The target was cysteine desulfurase, with this sequence: MAYSKETTLKGDTVTYTLSPAAKKFALKDVGFNETKRGNFVLERGLDPDSPYNPKVTLKITVDADLTGFWMKALTSNGLHEVNIFELPESKGMVEQFRYNMNAMIERDILMPVAD

The starting binder was a nanobody, numbered sequentially along its chain: QVQLQESGGGLVQAGGSLRLSCAASGNTKRITATGWYRQAPGKERELVASIKSDGRTKYADSVKGRFTISRDNAKNTVYLQMNSLKPEDTAVYYCAAKVLPLGGGRGTDYSKHTYWGQGTQVTVSS

Predicted structure:
């Protein structure tokens, strides 16, 4: 997967950009784990009714120099991208996604962009 | 909630310059775009310039080359530098900020989450 300065989740109308103020410490504080190559990875379930056994997981990876990231909503096995905005039960998953984005915004990791 | 306070309006002779400021307070990290709009008496409010949170800008054709929008993130303030002012630029200028709604469902409707300042008068005399 390619890193970018901005990402729009499949089906979303909001684009998120990596904040120029992002710090490694803030990434770790919100729950990113550093990989052996120095990248940062966060994985969180989006199922509001099954927080301990989610069917959909948000995955976010930030490159080691904090110049790019990617994110996707994936099936629990990580093999298939899910459009959480088109699911019959999308309201709860979208709310969980937006709460995760709010945490990133509050810690100056991501910024929202929209027309 | 976002609160916006415009300043910098006034009376200026044609060819002159003014700088408008829009100071934002409250939940400012969720602002996705800030814009300047203007309304002359008897006319519809029109977009003058906007700046997205990523720095991209847009201008009305009537002000391109004369007006510049910019942002100081540390001060949560957006500026409109107005040069080469003309009598037809006379209007009340409004700052508006679009704010990402908390939670949000399918599709984001920003029209319900636009916040406006109270406006500042710009009068350009010949």

All structures and binding effects described here were computed rather than measured, so they may be mistaken.

## Variant 1: Arg30Phe and Gly104Phe

Two binder residues became phenylalanine: Arg30 in CDR1, which had hydrogen-bonded to target Asn102, and Gly104 in CDR3, which had only grazed target Arg98. The variant was predicted to bind more tightly than the starting design and became the running best.

Phe30 lay against Asn102, Ile105 and Glu106 on a target helix, and Phe104 met Glu95 and Arg98 on the same helix. The rings probably helped by covering nonpolar surface, which even charged side chains offer along their stems, although their separate shares were unknown.

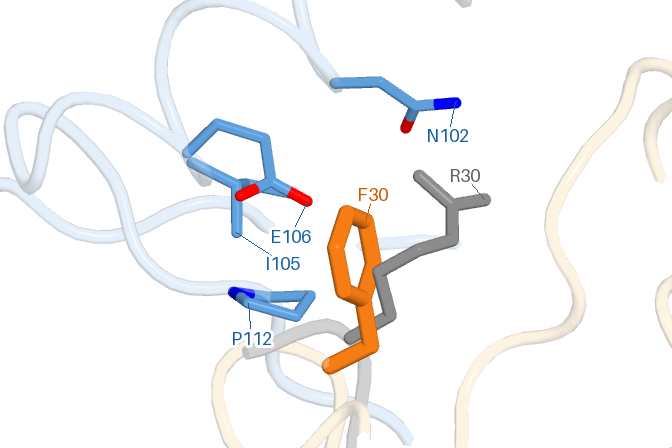
Arg30Phe is shown with the old side chain in gray, the new one in orange, and target Asn102, Ile105, Glu106 and Pro112 in blue. Throughout, dashed lines are the polar contacts of just the one model drawn; the discussion ignores those that don't recur across predictions.

## Variant 2: Asp54Leu and Gly105Ile

Leucine replaced Asp54 in CDR2, which had touched target Val113 and sat near the like charge of target Glu6. Isoleucine replaced Gly105 in CDR3, which had brushed target Val94. The result was a predicted loss, and both substitutions were dropped.

The binder could not be placed reliably, so there were no contacts to interpret. Leucine may have suited the polar surroundings poorly, or isoleucine may have restricted the loop.

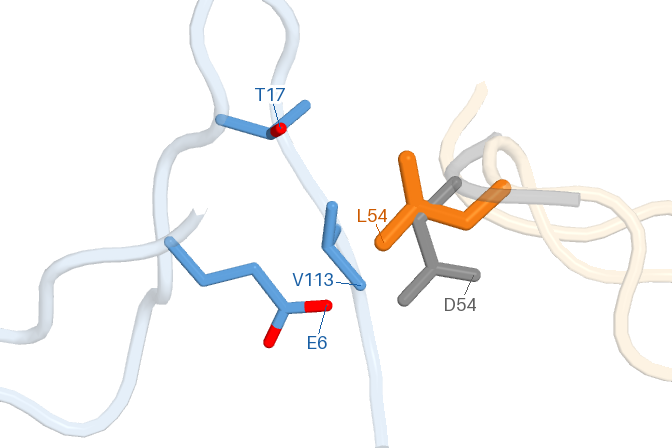
Asp54Leu is shown with target Glu6, Thr17 and Val113.

## Variant 3: Phe30Met

The binder's Phe30, resting on target Asn102, Ile105 and Glu106, was changed to methionine. This made a poorer predicted binder than the running best, so phenylalanine stayed.

No dependable binding pose emerged. Since methionine is also nonpolar, the result suggested that the flat, rigid shape of the ring mattered as well as its hydrophobicity.

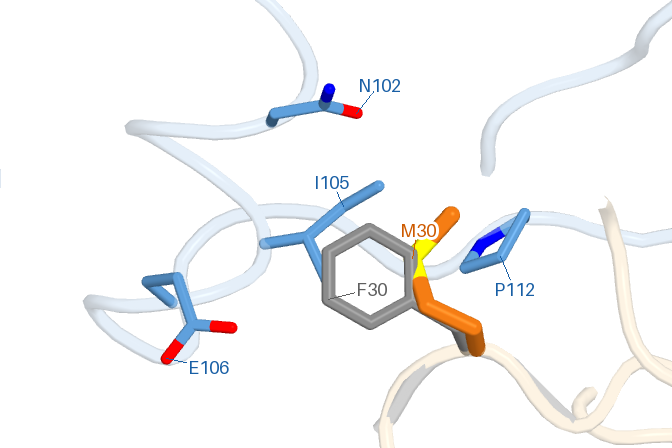
Phe30Met appears beside target Asn102, Ile105 and Glu106.

## Variant 4: Lys29Val and Leu100Val

Valine went into two binder positions. Lys29 in CDR1 had touched target Ile105 and Glu106, hydrogen-bonded to the latter's backbone and formed a salt bridge with target Asp108. Leu100 in CDR3 had leaned on target Val14 and Pro112. The pair was predicted to be harmful and was not kept.

The modelled placement was uncertain. Valine is shorter than either residue and cannot form a salt bridge, so either substitution could have been responsible.

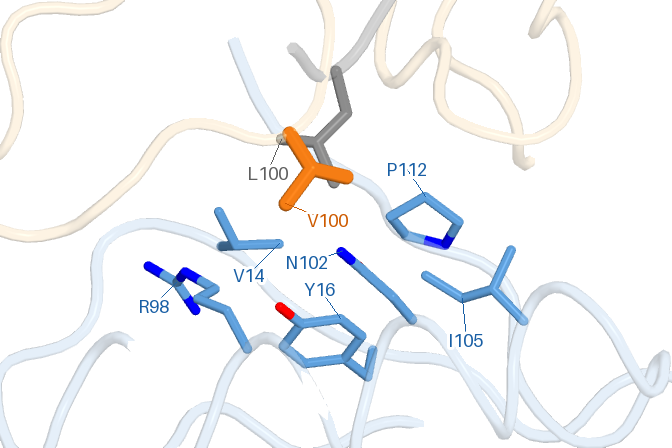
Leu100Val is drawn among target residues including Val14, Tyr16, Ile105 and Pro112.

## Variant 5: Thr32Ser and Asp54Asn

Thr32 in CDR1, which lay along target Pro112, Val113 and Ala114, became serine. The binder's Asp54, next to target Glu6 and Val113, became asparagine. Together they gave a predicted gain and formed the new running best.

Ser32 kept the same neighbors and added a backbone-to-backbone hydrogen bond with target Ala114, while Asn54 hydrogen-bonded to target Glu6. The binder's Lys52 also gained contacts with target Val113 and Ala114. Trading charge repulsion for a hydrogen bond was a plausible benefit, and losing threonine's methyl group may have let the chains settle closer.

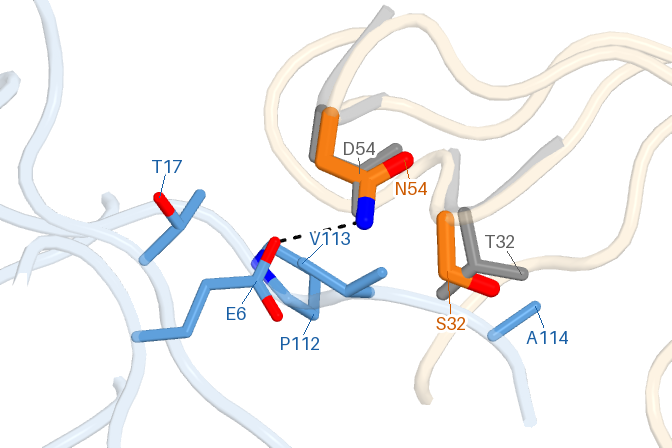
Thr32Ser and Asp54Asn are shown with target Glu6, Pro112, Val113 and Ala114.

## Variant 6: Phe104Thr and Arg106Asn

Two CDR3 residues were exchanged for smaller polar ones. In the running best, Phe104 made only light contact with target Glu95, Arg98 and Asn102, as did Arg106 with target Lys91. The variant was predicted to bind more weakly and was set aside.

Thr104 just reached target Glu95, and Asn106 found no stable partner. The binder shifted, and its Ser32 and Lys52 lost their hydrogen bonds to target Ala114, although Lys52 gained a salt bridge with target Asp115. Even light CDR3 contacts may therefore have helped to orient the binder.

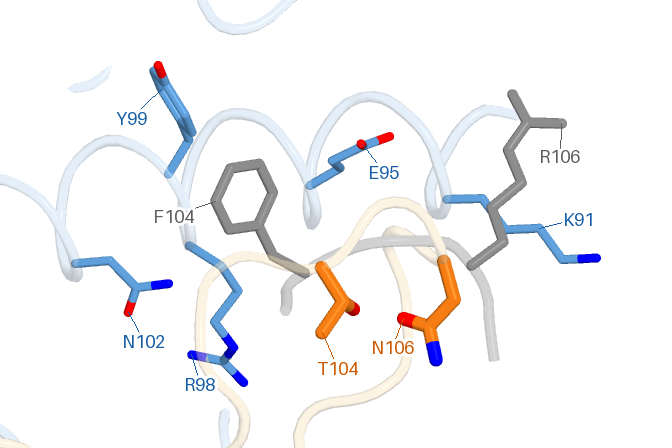
Arg106Asn and Phe104Thr appear with target Lys91, Glu95, Arg98 and Asn102.

## Variant 7: Phe30Tyr and Lys52Gly

Tyrosine replaced the binder's Phe30 on target Asn102, Ile105 and Glu106. Glycine replaced Lys52 in CDR2, which had touched target Val113 and Ala114 and hydrogen-bonded to the backbone of Ala114 and Asp115. Predicted binding was about the same, and the running best stood.

Tyr30 kept the ring's contacts and added a hydrogen bond to target Glu106. Gly52 made no lasting contact, but the binder's Ser53 reached target Met111 and its Lys112 paired with target Asp115. Either both substitutions were tolerated or their effects cancelled.

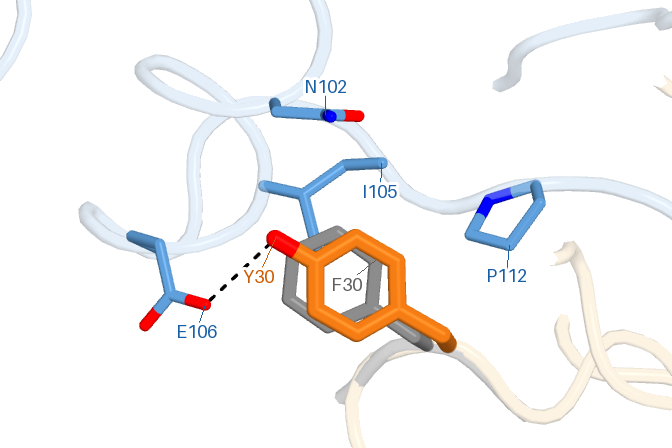
Phe30Tyr is shown against target Asn102, Ile105 and Glu106.

## Variant 8: Phe30Ala

Alanine cut the binder's Phe30 back to a methyl group, removing the ring that had covered target Asn102, Ile105 and Glu106. The predicted loss was large, and Phe30 was retained.

The complex no longer had a trustworthy arrangement. Together with Phe30Met, this single substitution pointed to the ring as an anchor on the target helix.

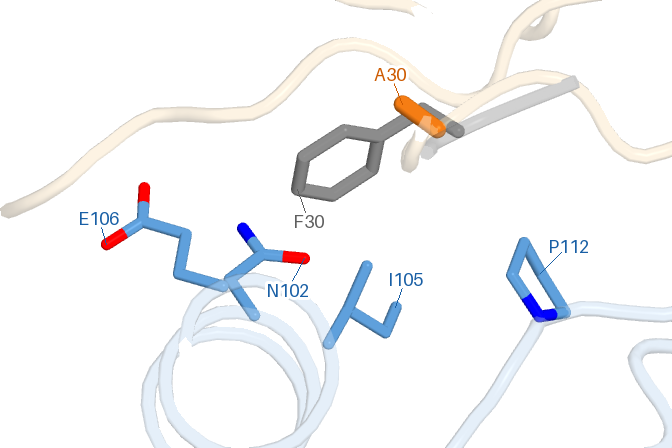
Phe30Ala is drawn with target Asn102, Ile105 and Glu106.

## Variant 9: Lys112Phe

The binder's Lys112 in CDR3, which had no consistent target contact in the running best, became phenylalanine. This was a better predicted binder, and the substitution was carried forward.

The new ring settled on target Pro112 and Ala114. Covering these small nonpolar residues apparently outweighed losing the backbone hydrogen bond of binder Ser32 and the contact of binder Lys52 with target Val113.

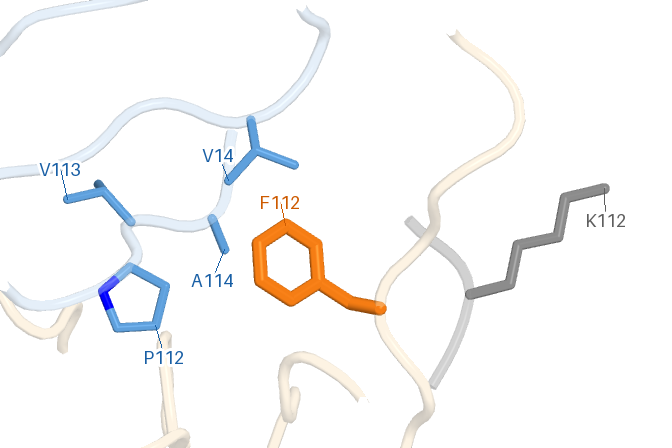
Lys112Phe is shown near target Val14, Pro112, Val113 and Ala114, with the old binder laid onto the new pose.

## Variant 10: Asn54Met

Methionine took the place of the binder's Asn54, which had hydrogen-bonded to target Glu6 and touched Val113. The variant was predicted to bind far more weakly than the running best and was discarded.

Met54 lay against target Thr17 and Met111 instead, and the binder's Leu102 lost its backbone hydrogen bond to target Asn102. The new nonpolar contacts were seemingly a poor exchange for a compact amide that could donate a hydrogen bond to Glu6.

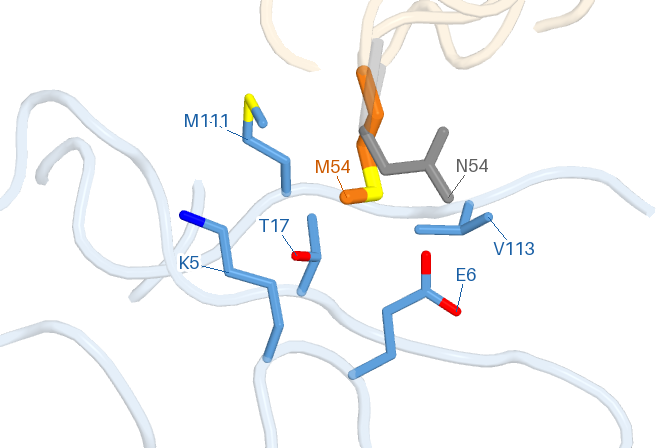
Asn54Met appears with target Glu6, Thr17, Met111 and Val113.

## Variant 11: Ser32Thr and Phe112Arg

The binder's Ser32, alongside target Pro112, Val113 and Ala114, reverted to threonine, and its Phe112, on target Pro112 and Ala114, became arginine. The combination was predicted to be harmful, leaving the running best unchanged.

Thr32 kept serine's neighbors. Arg112 touched target Ala114 and Asp115 and hydrogen-bonded to the latter's backbone, but did not cover target Pro112. Losing the ring from that proline may have been costly, as may the restored methyl group at binder position 32.

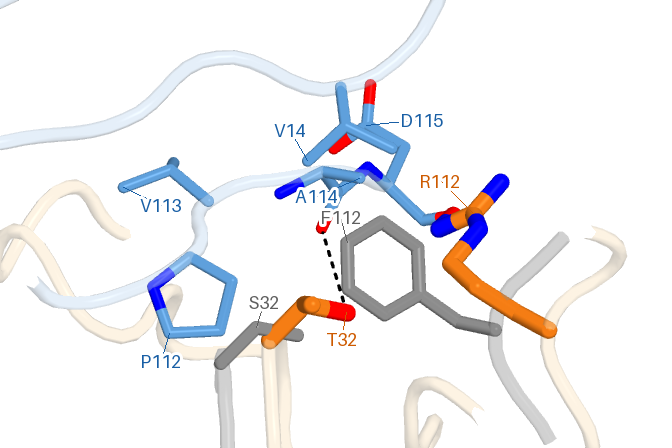
Ser32Thr and Phe112Arg are shown with target Pro112, Val113, Ala114 and Asp115.

## Variant 12: Lys52Trp and Ser53Met

Two CDR2 residues were enlarged. Lys52 had hydrogen-bonded to the backbone of target Ala114 and Asp115, while Ser53 had touched target Met111 and hydrogen-bonded to the backbone of Pro112. A poorer predicted binder resulted, and neither substitution was adopted.

Trp52 retained the bond to target Ala114 and lay against it and Asp115. Met53 still touched target Met111 but made no bond to Pro112. The missing serine hydroxyl was a likely cost, though the bulk of tryptophan could also have contributed.

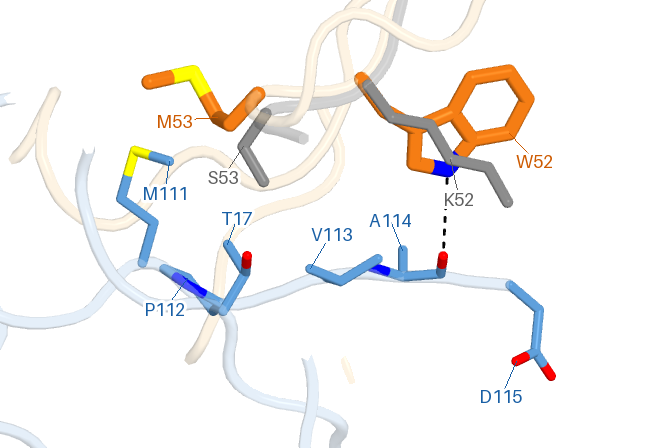
Lys52Trp and Ser53Met are drawn beside target Thr17 and the stretch from Met111 to Asp115.

## Variant 13: Phe104Gly and Gly107Pro

In CDR3, glycine replaced Phe104, which by then rested on target Glu95, Arg98 and Tyr99, and proline replaced Gly107, which had no regular partner. The pair was predicted to be roughly neutral and was not carried forward.

Gly104 lost the ring's contacts and binder Phe112 left target Pro112, while Pro107 met target Glu95. Proline may have compensated through this contact or by stiffening the loop, or Phe104 may have contributed only modestly.

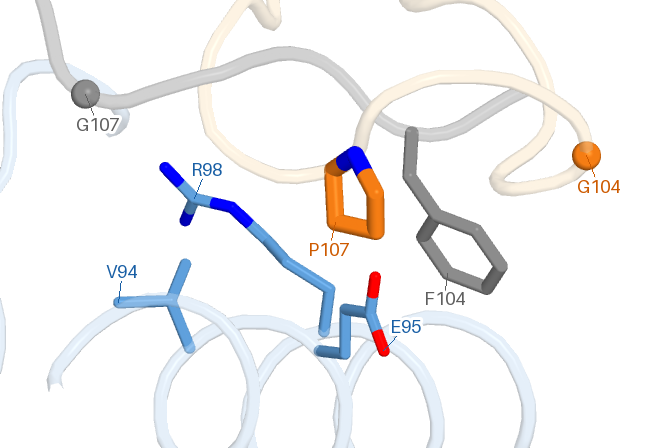
Gly107Pro and Phe104Gly are shown near target Val94, Glu95 and Arg98, with the old binder superimposed on the new pose.

## Variant 14: Ser32Met and Thr108Val

The binder's Ser32, against target Pro112, Val113 and Ala114, became methionine, and Thr108 in CDR3, without a persistent target contact, became valine. The variant was predicted to bind more weakly, so the running best remained.

Met32 touched the same residues as serine, and Val108 stayed unengaged. However, the binder's Phe112 lost its hold on target Pro112 and Ala114, suggesting that the longer methionine crowded the ring off their shared patch.

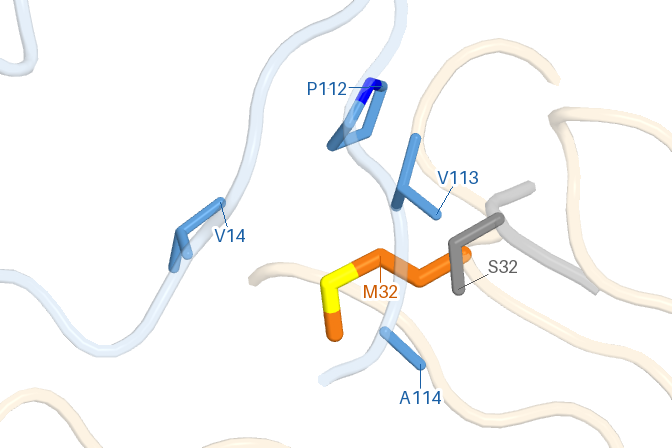
Ser32Met appears with target Val14, Pro112, Val113 and Ala114.

## Variant 15: Lys52Gly and Arg106Tyr

Glycine again replaced the binder's Lys52, which had hydrogen-bonded to the backbone of target Ala114 and Asp115. Tyrosine replaced its Arg106, which had only skimmed target Lys91. The pair was predicted to be helpful, and both substitutions entered the running best.

Gly52 had no sustained contact, while Tyr106 lay against target Lys91. An aromatic ring can cover a lysine's carbon chain without the repulsion that arginine brings. That was a plausible source of the gain, although Arg106Tyr was not tested alone.

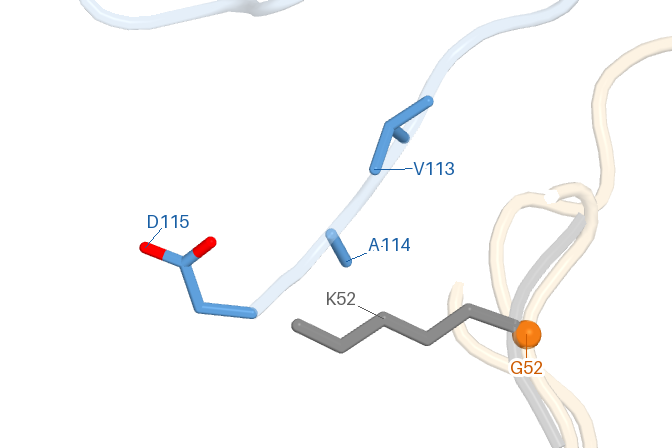
Lys52Gly is shown with target Val113, Ala114 and Asp115.

## Variant 16: Phe30Lys and Phe112Pro

Two binder rings were replaced: Phe30, on target Asn102, Ile105 and Glu106, by lysine, and Phe112, on target Pro112, Val113 and Ala114, by proline. This was a far poorer predicted binder than the running best, and both rings were kept.

Lys30 only hydrogen-bonded to target Asn102, as the original arginine had, and the new proline touched only target Ala114. Uncovering both patches probably accounted for the loss, in line with the single substitutions at these positions.

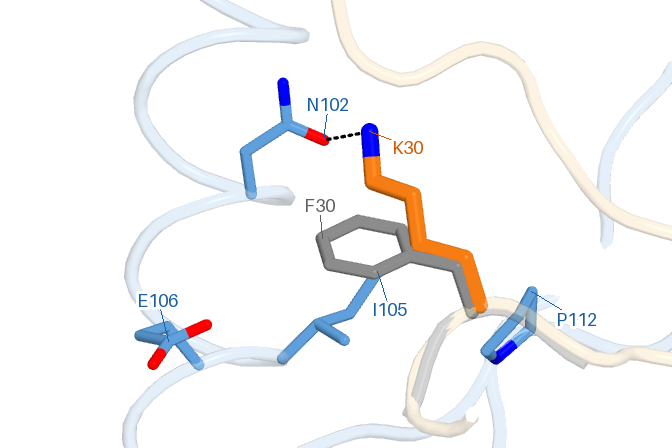
Phe30Lys is drawn beside target Asn102, Ile105 and Glu106.

## Variant 17: Phe30Tyr and Asn54Gly

The binder's Phe30, on the target helix, became tyrosine, and its Asn54, hydrogen-bonded to target Glu6, became glycine. A large predicted loss followed, and the variant was dropped.

Tyr30 again preserved the ring's contacts and bonded to target Glu106, whereas Gly54 scarcely reached target Glu6 and Thr17. Because tyrosine had appeared tolerable in variant 7, the missing asparagine was the likelier cause.

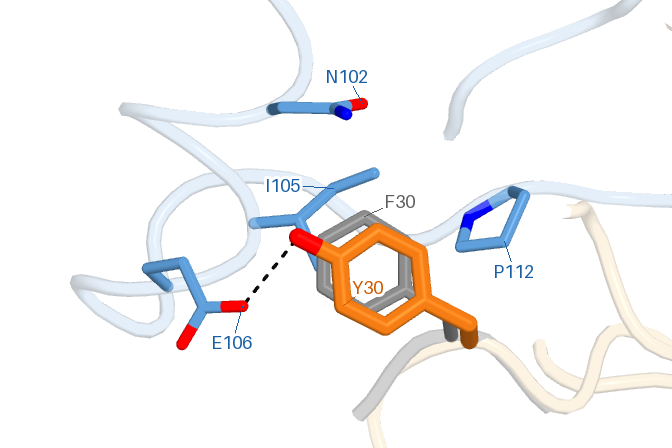
Phe30Tyr appears with target Asn102, Ile105, Glu106 and Pro112.

## Variant 18: Ser32Thr and Ser53Thr

Two binder serines each gained a methyl group. Ser32 had lain along target Pro112, Val113 and Ala114, and Ser53 had touched target Met111 and bonded to the backbone of Pro112. The variant was predicted to bind much more weakly and did not replace the running best.

Thr32 kept its neighbors, and Thr53 kept the hydrogen bond but lost target Met111. The binder's Phe112 came away from target Pro112 and Val113. Branched side chains may have fitted this close approach poorly, though the contacts only partly explained so large a loss.

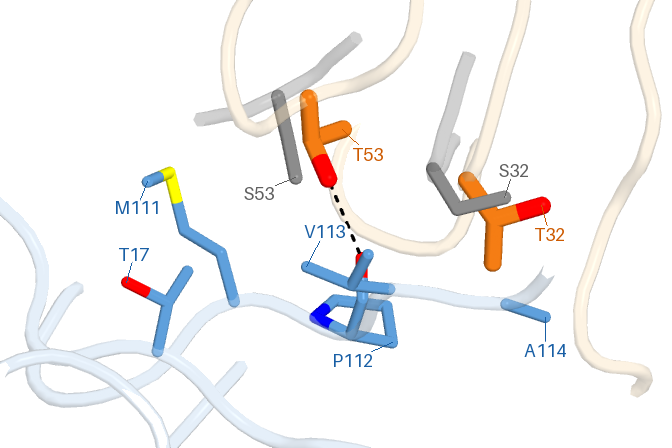
Ser32Thr and Ser53Thr are shown with target Thr17 and the stretch from Met111 to Ala114.

## The resulting design

Variant 15 was the best overall, with this sequence: QVQLQESGGGLVQAGGSLRLSCAASGNTKFISATGWYRQAPGKERELVASIGSNGRTKYADSVKGRFTISRDNAKNTVYLQMNSLKPEDTAVYYCAAKVLPLGFGYGTDYSFHTYWGQGTQVTVSS

It carried Arg30Phe, Thr32Ser, Lys52Gly, Asp54Asn, Gly104Phe, Arg106Tyr and Lys112Phe. It was a far better predicted binder than the starting design, and its interface was modelled with confidence.

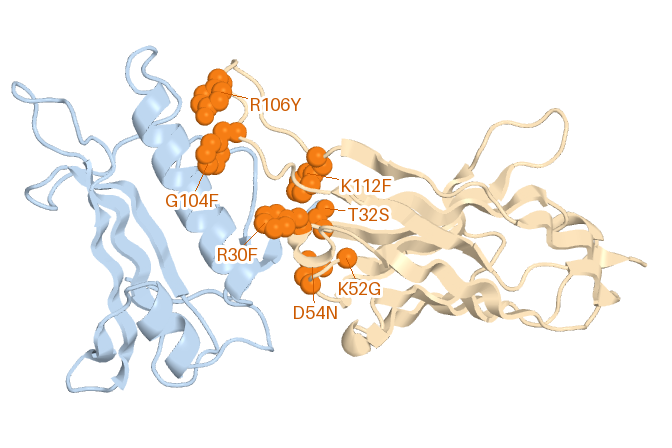
The whole final complex is shown with the target in pale blue, the binder in pale orange and the side chains that differ from the start as orange spheres.

## What the predictions favored

The predictions most clearly favored aromatic rings at binder position 30, over target Asn102, Ile105 and Glu106, and at binder position 112, over target Pro112 to Ala114. The binder's Phe104 and Tyr106 extended the coverage toward target Glu95 and Lys91, with less certain individual value.

Compact polar residues were preferred elsewhere on the binder: Asn54 to hydrogen-bond with target Glu6, Ser53 to bond with the backbone of target Pro112, and Ser32 to leave room for Phe112. The binder's Lys29 and Arg56 retained salt bridges to target Asp108 and Glu6, respectively, and its Leu100 and Tyr110 covered target Val14. Its Lys52 side chain appeared dispensable.

The predictions argued against removing either main ring or placing a nonpolar residue or glycine at binder position 54. On the weaker evidence of paired substitutions, they also argued against enlarging the binder's Ser32 and Ser53 or shortening its Lys29 and Leu100 to valine.